# Design review: a nanobody against an HTH gntR-type domain-containing protein

A methionine flanked by small alanines marked the site on the target, an HTH gntR-type domain-containing protein. Glutamines and basic side chains bordered this nonpolar helical patch.

Target sequence: MFHFNDEESIYQQIADQLIAAIMTGTLAEGDQVPSTTAIAKGYQINPATVLKGMNQLVDLHLIEKKRGLGMFVRTGAQQQARAMRQAAFSRDFIKPLLQEAKRLELTNDQLLKLIQEATSSD

Starting nanobody (VHH) sequence: QLQLVESGGGLVQAGGSLRLSCTASGSPLLMGWFRQGPGKEREFVASINIDNGLEYYADSVKGRFTISRDNAKNTLYLQMNSLKSEDTAVYYCAAEEYNSKPYGYDHWGKGTRVTVSS

Backbone model:
């Protein structure tokens, strides 16, 4: 379920990957999210770190804690996750692209042409 | 500081319509509506991406509610048609400021109450 690297904090990677799972439908609305304990044991991660990641989703209203039952994906969470990831697209993908294009001394026209060619040749 | 002010709530009969407004004092990246019904947790209703106008709706309101924005007035609207008793809730305007964090709504209004009577 999770794939961790050393470039970001573990709790942020947990949160990001859970949001992606909700967005794609891998965790469907109404599904039970794997427990903090199960994730912590399965990946040998401090339970407090896992909880910190999961609490981000609670704070975003993507999952809810049901007393005595665990955490569940909320109704509407898939569309909310899609909206959030699309809104972040400029920050997470476009800005880095433009920064690299500037380092390569590409003009805006040259960059747009590269993007157009990439979409045409797939 | 981005500030959000809702208006337009009230009492309406089932099958009726109501339009909510939310005025923002800044330049949000994403705006949306959430609601909290009696004894329930806050839930997503609809949102609009400011950059490209893409709209997102919870399944429970799809086809009945329409989100829109007047960019010149920095105002978000929620047109609610064919209202049902289960739509009774406090409706919150929410927004994500461009650089405030990786994801999510980080600014909230105080809410406007909608009551749908039978």
């Amino acid at each position: 379920m999770f794939h961790f690297n050393d470039e970001e904090s573990i709790y942020q990677q947990i949160a990001d990957q859970l949001i992606a799972a909700i967005m794609t439908g891998t965790l469907a609305e109404g599904d039970q999210v794997p427990s903090t304990t199960a994730i912590a044991k399965g990946y040998q991660i401090n339970p407090a770190t896992v909880l910190k990641g999961m609490n981000q989703l609670v704070d975003l209203h993507l999952i809810e804690k049901k007393r005595g039952l665990g955490m569940f994906v909320r109704t509407g969470a898939q569309q909310q996750a899609r909206a959030m990831r699309q809104a972040a697209f400029s920050r997470d993908f476009i800005k880095p692209l433009l920064q690299e294009a500037k380092r390569l001394e590409l003009t805006n026209d040259q960059l747009l042409k590269l993007i157009q060619e990439a979409t045409s040749s797939d | 500081q981005l500030q959000l002010v809702e208006s337009g709530g009230g009492l309406v009969q089932a099958g009726g319509s109501l339009r909510l407004s939310c005025t923002a004092s800044g330049s949000p990246l994403l705006m949306g509506w959430f609601r909290q019904g009696p004894g329930k947790e806050r839930e997503f209703v609809a949102s609009i991406n400011i950059d490209n106008g893409l709209e997102y709706y919870a399944d429970s309101v799809k086809g009945r509610f329409t989100i829109s924005r007047d960019n010149a007035k920095n105002t978000l609207y929620l047109q609610m048609n064919s209202l049902k008793s289960e739509d009774t809730a406090v409706y919150y305007c929410a927004a994500e400021e461009y650089n405030s964090k990786p994801y999510g709504y980080d600014h909230w209004g105080k809410g406007t109450r909608v009551t749908v009577s039978s």

All structures and outcomes were computed, and none was measured. Numbering runs sequentially along each chain and follows no antibody scheme. Every substitution was made in the binder, and each mutant was compared with the parent sequence, meaning the best design at that point.

1. The first mutant combined S47L+N49S+Y56H+G104V. Binder N49 had rested on target A87 and Y56 on target R82 and A83, while S47 grazed target A83 and G104 grazed target L60 and M84. The predicted interface was far less stable, with no reliable pose. Crowding by leucine and valine was possible, but no single substitution could be blamed.

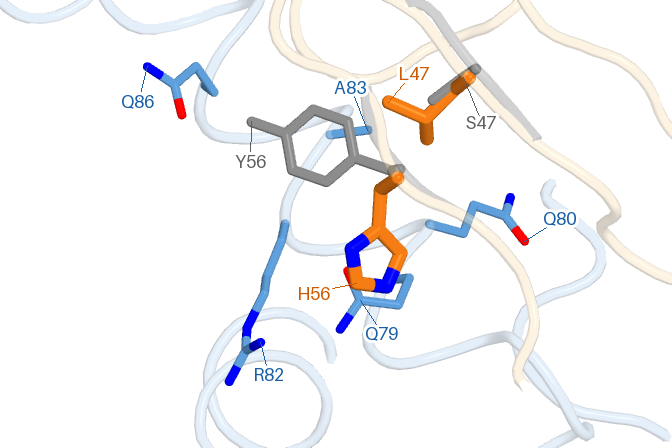
Y56H and S47L near target Q79, R82 and A83, with old side chains gray, new ones orange and target residues blue. In every panel, a dashed line is a polar contact in that particular model; the discussion ignores those that don't recur across predictions.

2. In S47T+Y98I+P102N+Y105R, binder Y98 had hydrogen-bonded to target S90 and leaned on target K95, and P102 had shared a backbone hydrogen bond with target R91. Binder S47 and Y105 had made only glancing contacts. Computationally, this mutant bound very unfavorably compared with the parent sequence. It found no convincing placement, perhaps partly because isoleucine could not replace the tyrosine's ring and hydroxyl.

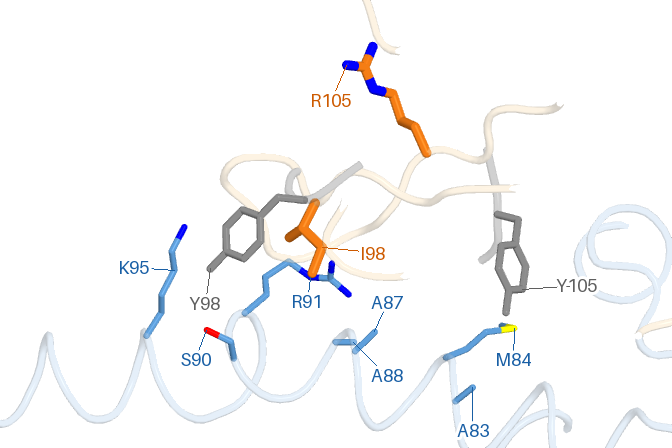
Y105R and Y98I with target M84, S90, R91 and K95.

3. L30F replaced a leucine nestled against target A83, M84 and A87. The result was a large predicted affinity loss, and the pose became uncertain. Phenylalanine is also hydrophobic, so the likely problem was fitting a larger, rigid ring against the helix.

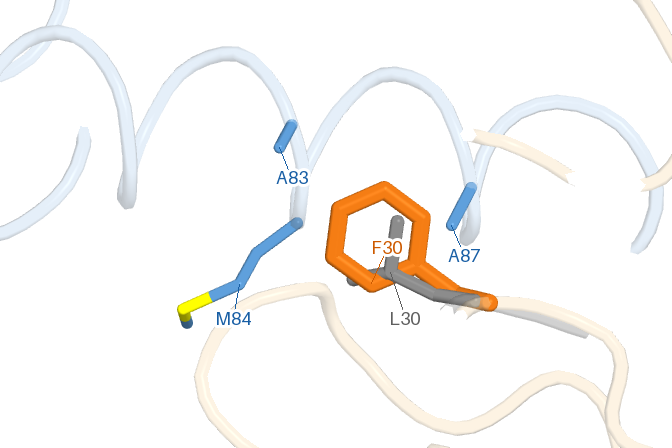
L30F beside target A83, M84 and A87.

4. Y103P removed a tyrosine that had lain against target I19 and M84. The modelled interface was plausibly more stable, and this mutant became the parent sequence. Proline only brushed target L60 and M84, but binder D51 gained a salt bridge to target K95, and binder Y98 gained packing and a backbone hydrogen bond with target R91. The benefit seemed indirect, possibly from a smaller residue letting the loop settle differently.

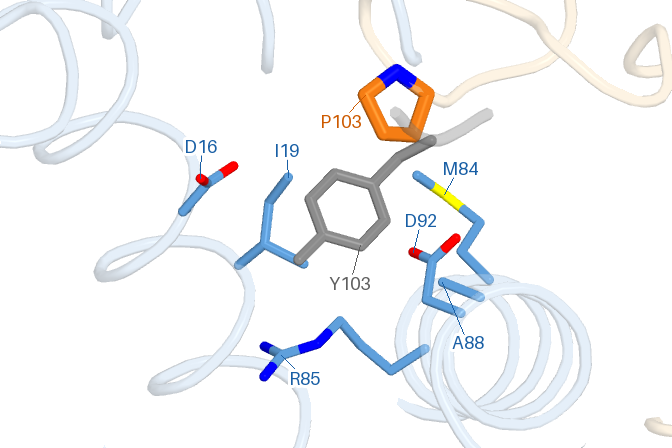
Y103P with target I19, M84, R85 and A88.

5. L29G deleted a side chain that had covered target A87 and R91. Computationally, the mutant bound unfavorably compared with the parent sequence. Glycine kept no lasting contact, and binder Y98 lost its backbone hydrogen bond to target R91. Binder E41 traded a backbone hydrogen bond for a salt bridge with target R74, which apparently did not repay the lost packing.

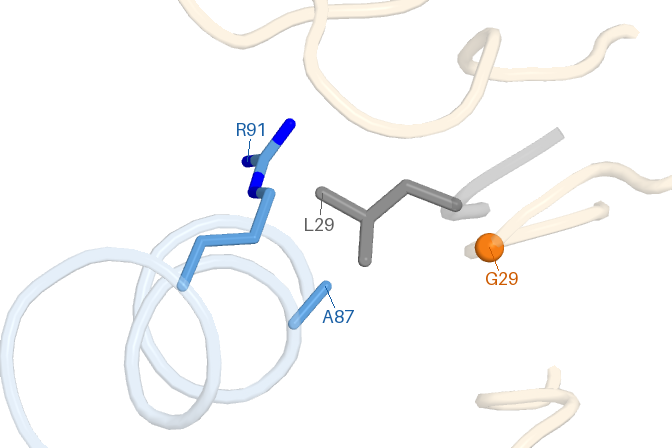
L29G next to target A87 and R91.

6. P102G exchanged a proline that now sat against target Q56. Predicted affinity fell. Glycine merely skimmed target R91, while binder D51 lost its salt bridge and binder Y98 its backbone hydrogen bond. The added flexibility may have loosened the loop.

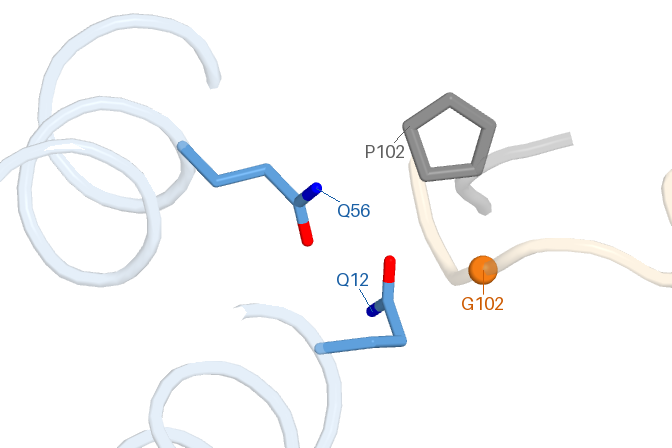
P102G with target Q12 and Q56.

7. N52D+Y56F+N99S+S100D altered the tyrosine on target R82 and A83, along with light contacts from binder N52 to target S90 and from binder N99 and S100 to target R91. The interface was predicted to be much less stable. Without a dependable pose, the contacts could not explain why.

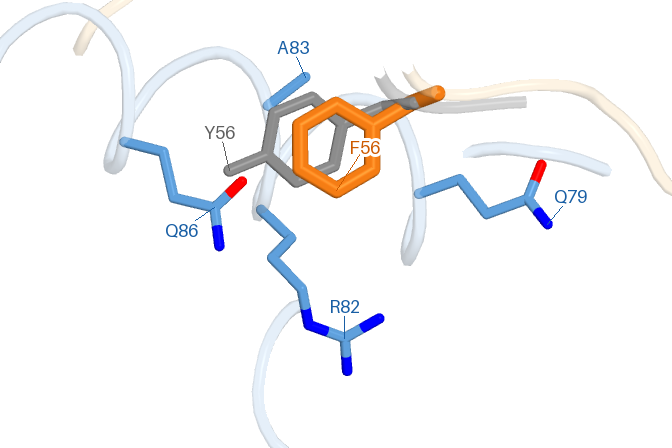
Y56F among target Q79, R82, A83 and Q86.

8. G104S added a side chain where glycine had lightly touched target L60 and M84. In the computation, the mutant bound less favorably than the parent sequence. Serine packed against target L60, and new contacts formed with target R74, A88 and R91, but binder D51 lost its salt bridge. The loop may have needed glycine's small size or backbone freedom more than the extra contacts.

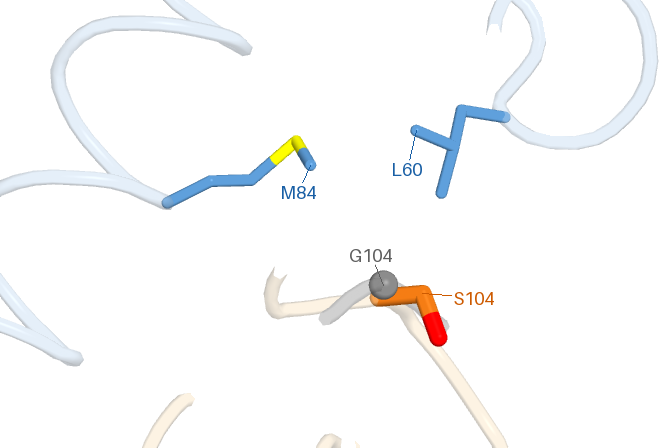
G104S beside target L60 and M84.

9. S47F+N99W+P102Y+P103I enlarged four residues. Binder P102 had rested on target Q56, and the others had only skirted target L60, A83, M84 and R91. Predicted affinity dropped sharply, and no credible pose remained. Added bulk and the removal of both prolines were possible causes that could not be separated.

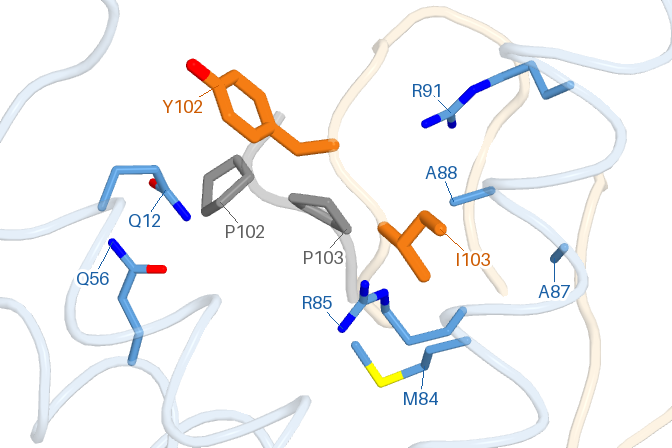
P102Y and P103I with target Q12, Q56, M84 and R91.

10. S100D placed an acid where serine had grazed target R91. The predicted interface was plausibly less stable. Despite its opposite charge, aspartate also only grazed the arginine. Binder N99 gained a backbone hydrogen bond there, but binder Y98 lost its hydrogen bonds to target R91 and K95, and binder D51 its salt bridge, suggesting an unhelpful shift of the loop.

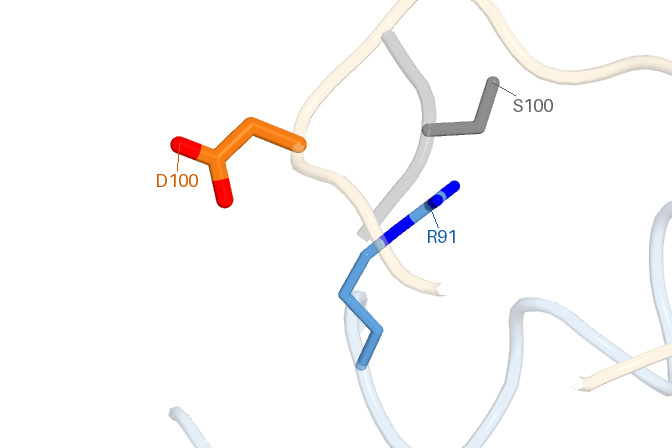
S100D near target R91.

11. In L30M+L54D+Y56V+Y105F, binder L30 had pressed on target A83 and M84, and Y56 on target R82 and A83. Binder L54 had brushed target Q86, and Y105 target L60 and Q80. Computationally, the mutant bound far less favorably than the parent sequence and could not be placed reliably. Disturbing both residues packed around target A83 was one possible cause.

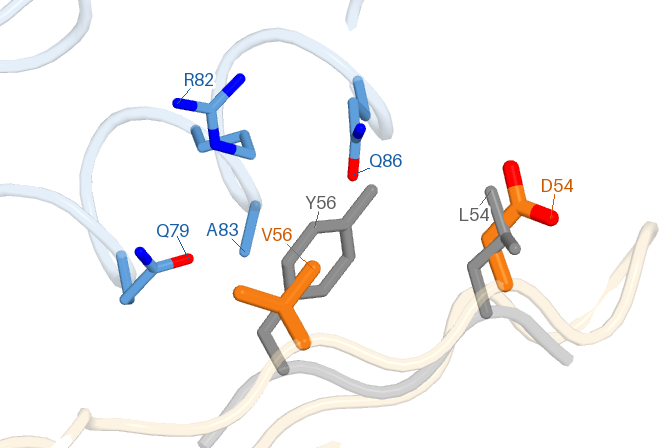
Y56V and L54D with target R82, A83 and Q86.

12. L30K put lysine in place of the leucine on target A83 and M84. A large affinity loss was predicted, with no settled pose. Burying a charge on this nonpolar patch was probably costly. Together with L30F, this suggested that both shape and hydrophobicity mattered here.

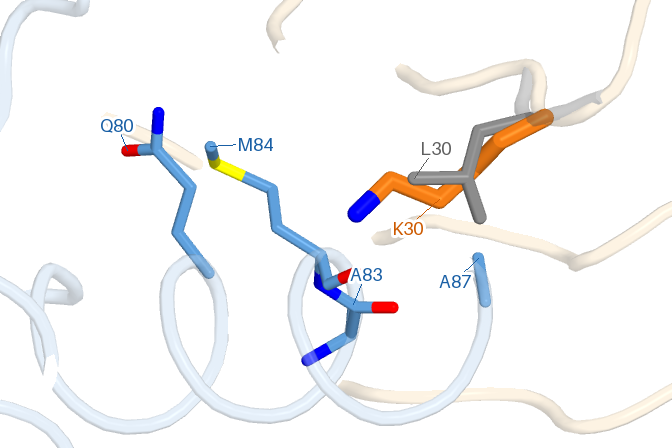
L30K with target Q80, A83, M84 and A87.

13. Y98D replaced a tyrosine that had packed against and hydrogen-bonded with target R91 and K95. The modelled interface was plausibly less stable. Aspartate held no persistent contact, and although binder N99 came to rest on target R91, binder L29 and L30 lost some packing and D51 its salt bridge. The long basic side chains seemed better served by a ring to lie against than by a short acid.

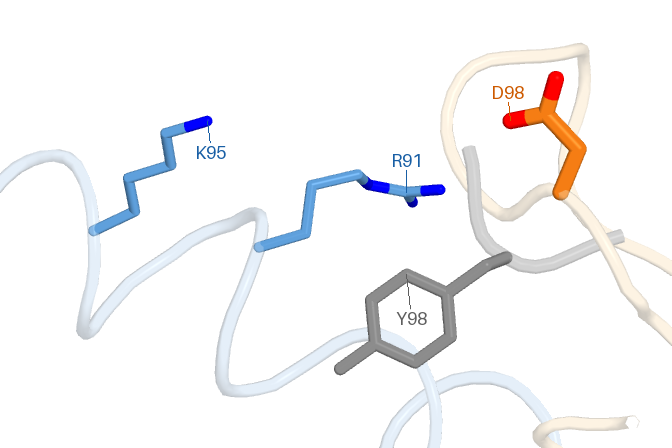
Y98D beside target R91 and K95.

14. N99Y enlarged a residue in faint contact with target R91. Computed binding compared unfavorably with the parent sequence. The new tyrosine lay on that arginine and binder P102 reached target I19, but binder Y98 lost its hold on the arginine and binder D51 its salt bridge. The neighboring tyrosines may have competed for one surface.

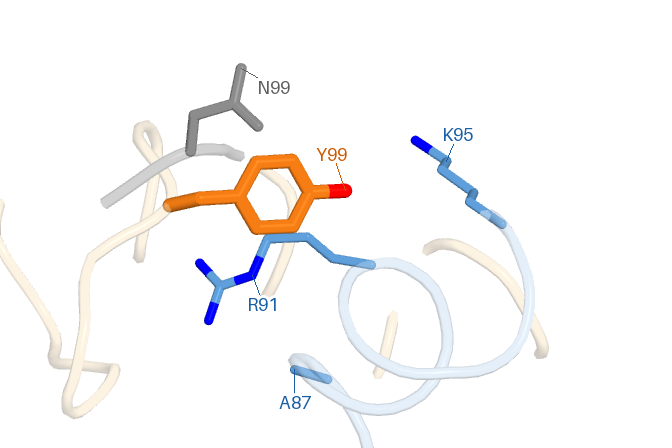
N99Y with target A87, R91 and K95.

15. D51Q+E96Q+G104M+Y105K changed the aspartate paired with target K95, plus residues loosely touching target L60, Q80, M84 and R91. Predicted affinity fell steeply, leaving no trustworthy pose. Removing acids and adding lysine may have suited this basic site poorly, though methionine could also have crowded the loop.

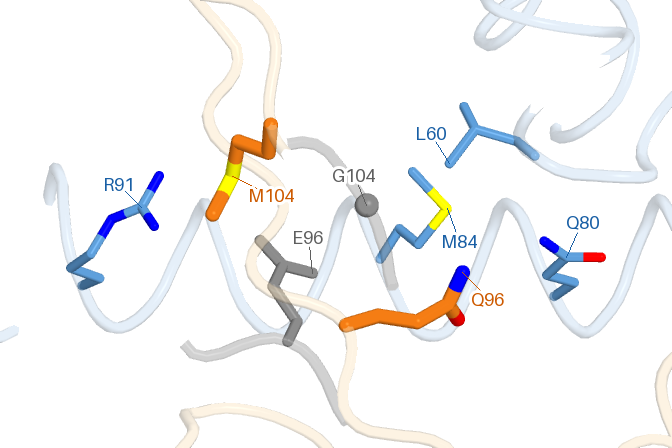
G104M and E96Q with target L60, Q80, M84 and R91.

16. N49V+N52S+P103S+Y105F changed only marginal contacts: N49 with target A87, N52 with target S90, P103 with target L60 and M84, and Y105 with target L60 and Q80. The predicted interface was plausibly more stable, and all four substitutions were carried forward. Valine packed on target A83, Q86 and A87, and phenylalanine on target Q80. Binder S103 hydrogen-bonded to the backbone of target M84, while binder S52 grazed target Q86. A closer fit along the helix apparently outweighed losing the binder D51 salt bridge and contacts to target H61 and R74, though no substitution could be credited alone.

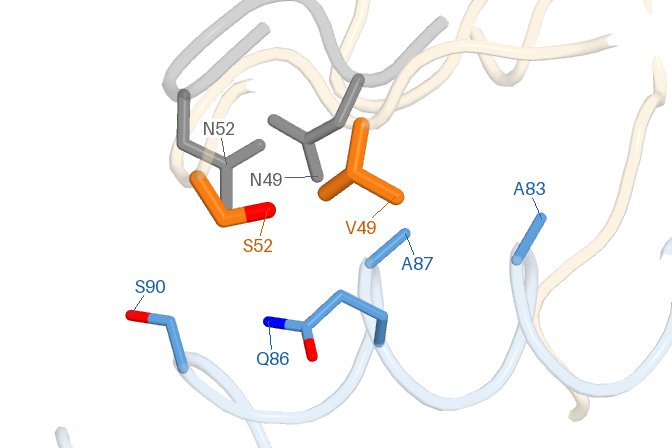
N49V and N52S with target A83, Q86, A87 and S90.

17. S52R lengthened the serine that just reached target Q86. Computationally, this mutant bound favorably compared with the parent sequence and replaced it. Arginine lay along that glutamine and hydrogen-bonded to its side chain and backbone, so its reach and donor groups probably explained the gain. Binder R42 regained target H61 and binder Y98 engaged target R91, while binder Y56 lost its packing on target Q86.

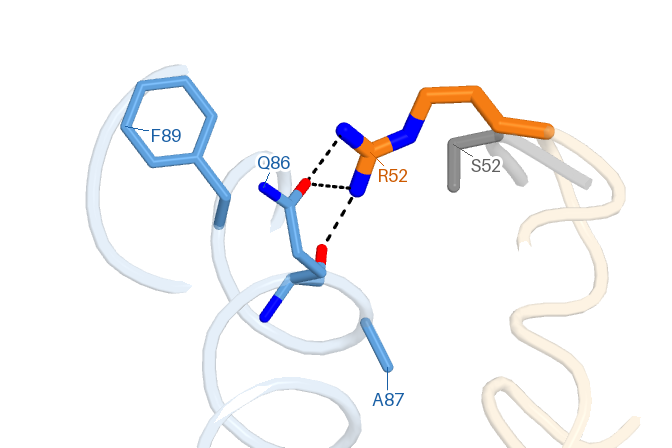
S52R beside target Q86, A87 and F89.

18. V49S replaced the valine seated on target A83, Q86 and A87. The predicted affinity loss was large, and the pose was unresolved. Serine is polar and smaller than either valine or the original asparagine, so it probably left this patch poorly covered.

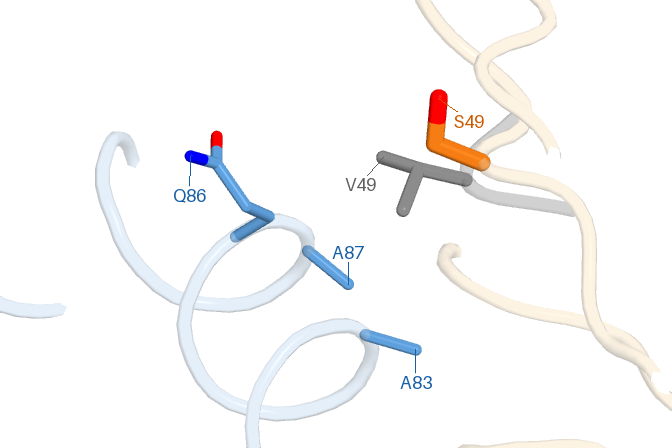
V49S with target A83, Q86 and A87.

19. E96W removed a glutamate that formed a salt bridge with target R91 in the parent sequence. The modelled interface was far less stable, with no reliable arrangement of the chains. The lost charge pair, tryptophan's bulk or both could have been responsible.

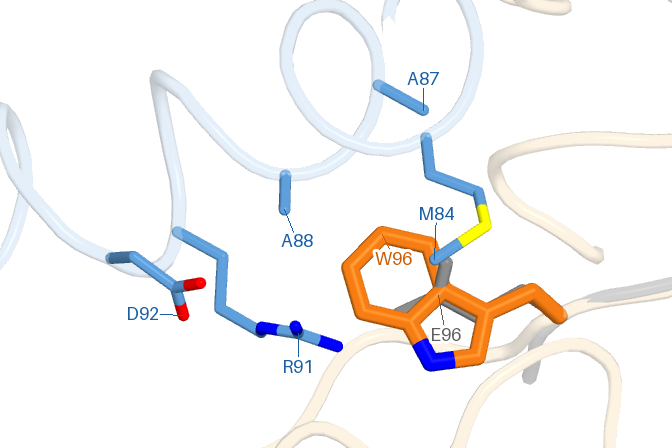
E96W among target M84, A87, A88 and R91.

The best design was mutant 17, which carried N49V+N52R+Y103S+Y105F relative to the start. Its predicted binding was far better than that of the starting nanobody, and its interface was modelled with moderate confidence.

Final sequence: QLQLVESGGGLVQAGGSLRLSCTASGSPLLMGWFRQGPGKEREFVASIVIDRGLEYYADSVKGRFTISRDNAKNTLYLQMNSLKSEDTAVYYCAAEEYNSKPSGFDHWGKGTRVTVSS

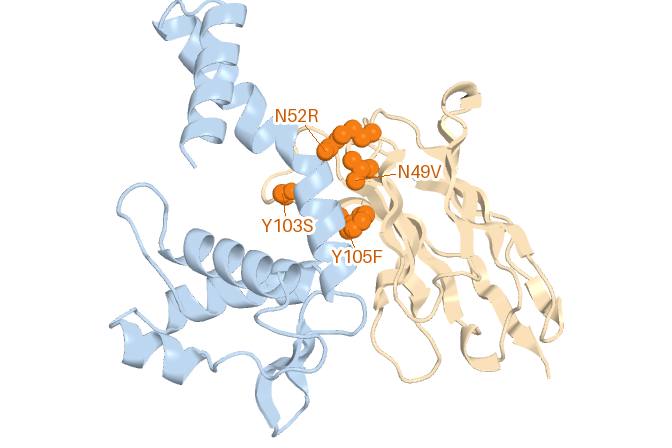
The whole final complex, with the target pale blue, the binder pale orange and side chains that differ from the start as orange spheres.

The predictions favored medium-sized aliphatic side chains over target A83, M84 and A87, supplied by binder L29, L30 and V49. Around them, binder F34, F44, Y56 and F105 laid aromatic rings along target Q79 to M84, while binder R42 and W108 met target H61, although none of these was tested alone. At the polar edge, the models preferred a long hydrogen-bond donor, binder R52, for target Q86. For target R91 they favored an acid and an aromatic ring, binder E96 and Y98, with hydrogen bonds from binder S100 and S103. The salt bridge to target K95 appeared dispensable when other contacts improved.

Within the binder loop, the predictions favored proline at 102, a small residue at 103 and glycine at 104. They disfavored a ring or a positive charge at binder position 30, smaller residues at 29 or 49, bulky aromatics at 96 or 99, and aspartate at 98 or 100, even with basic target residues close by.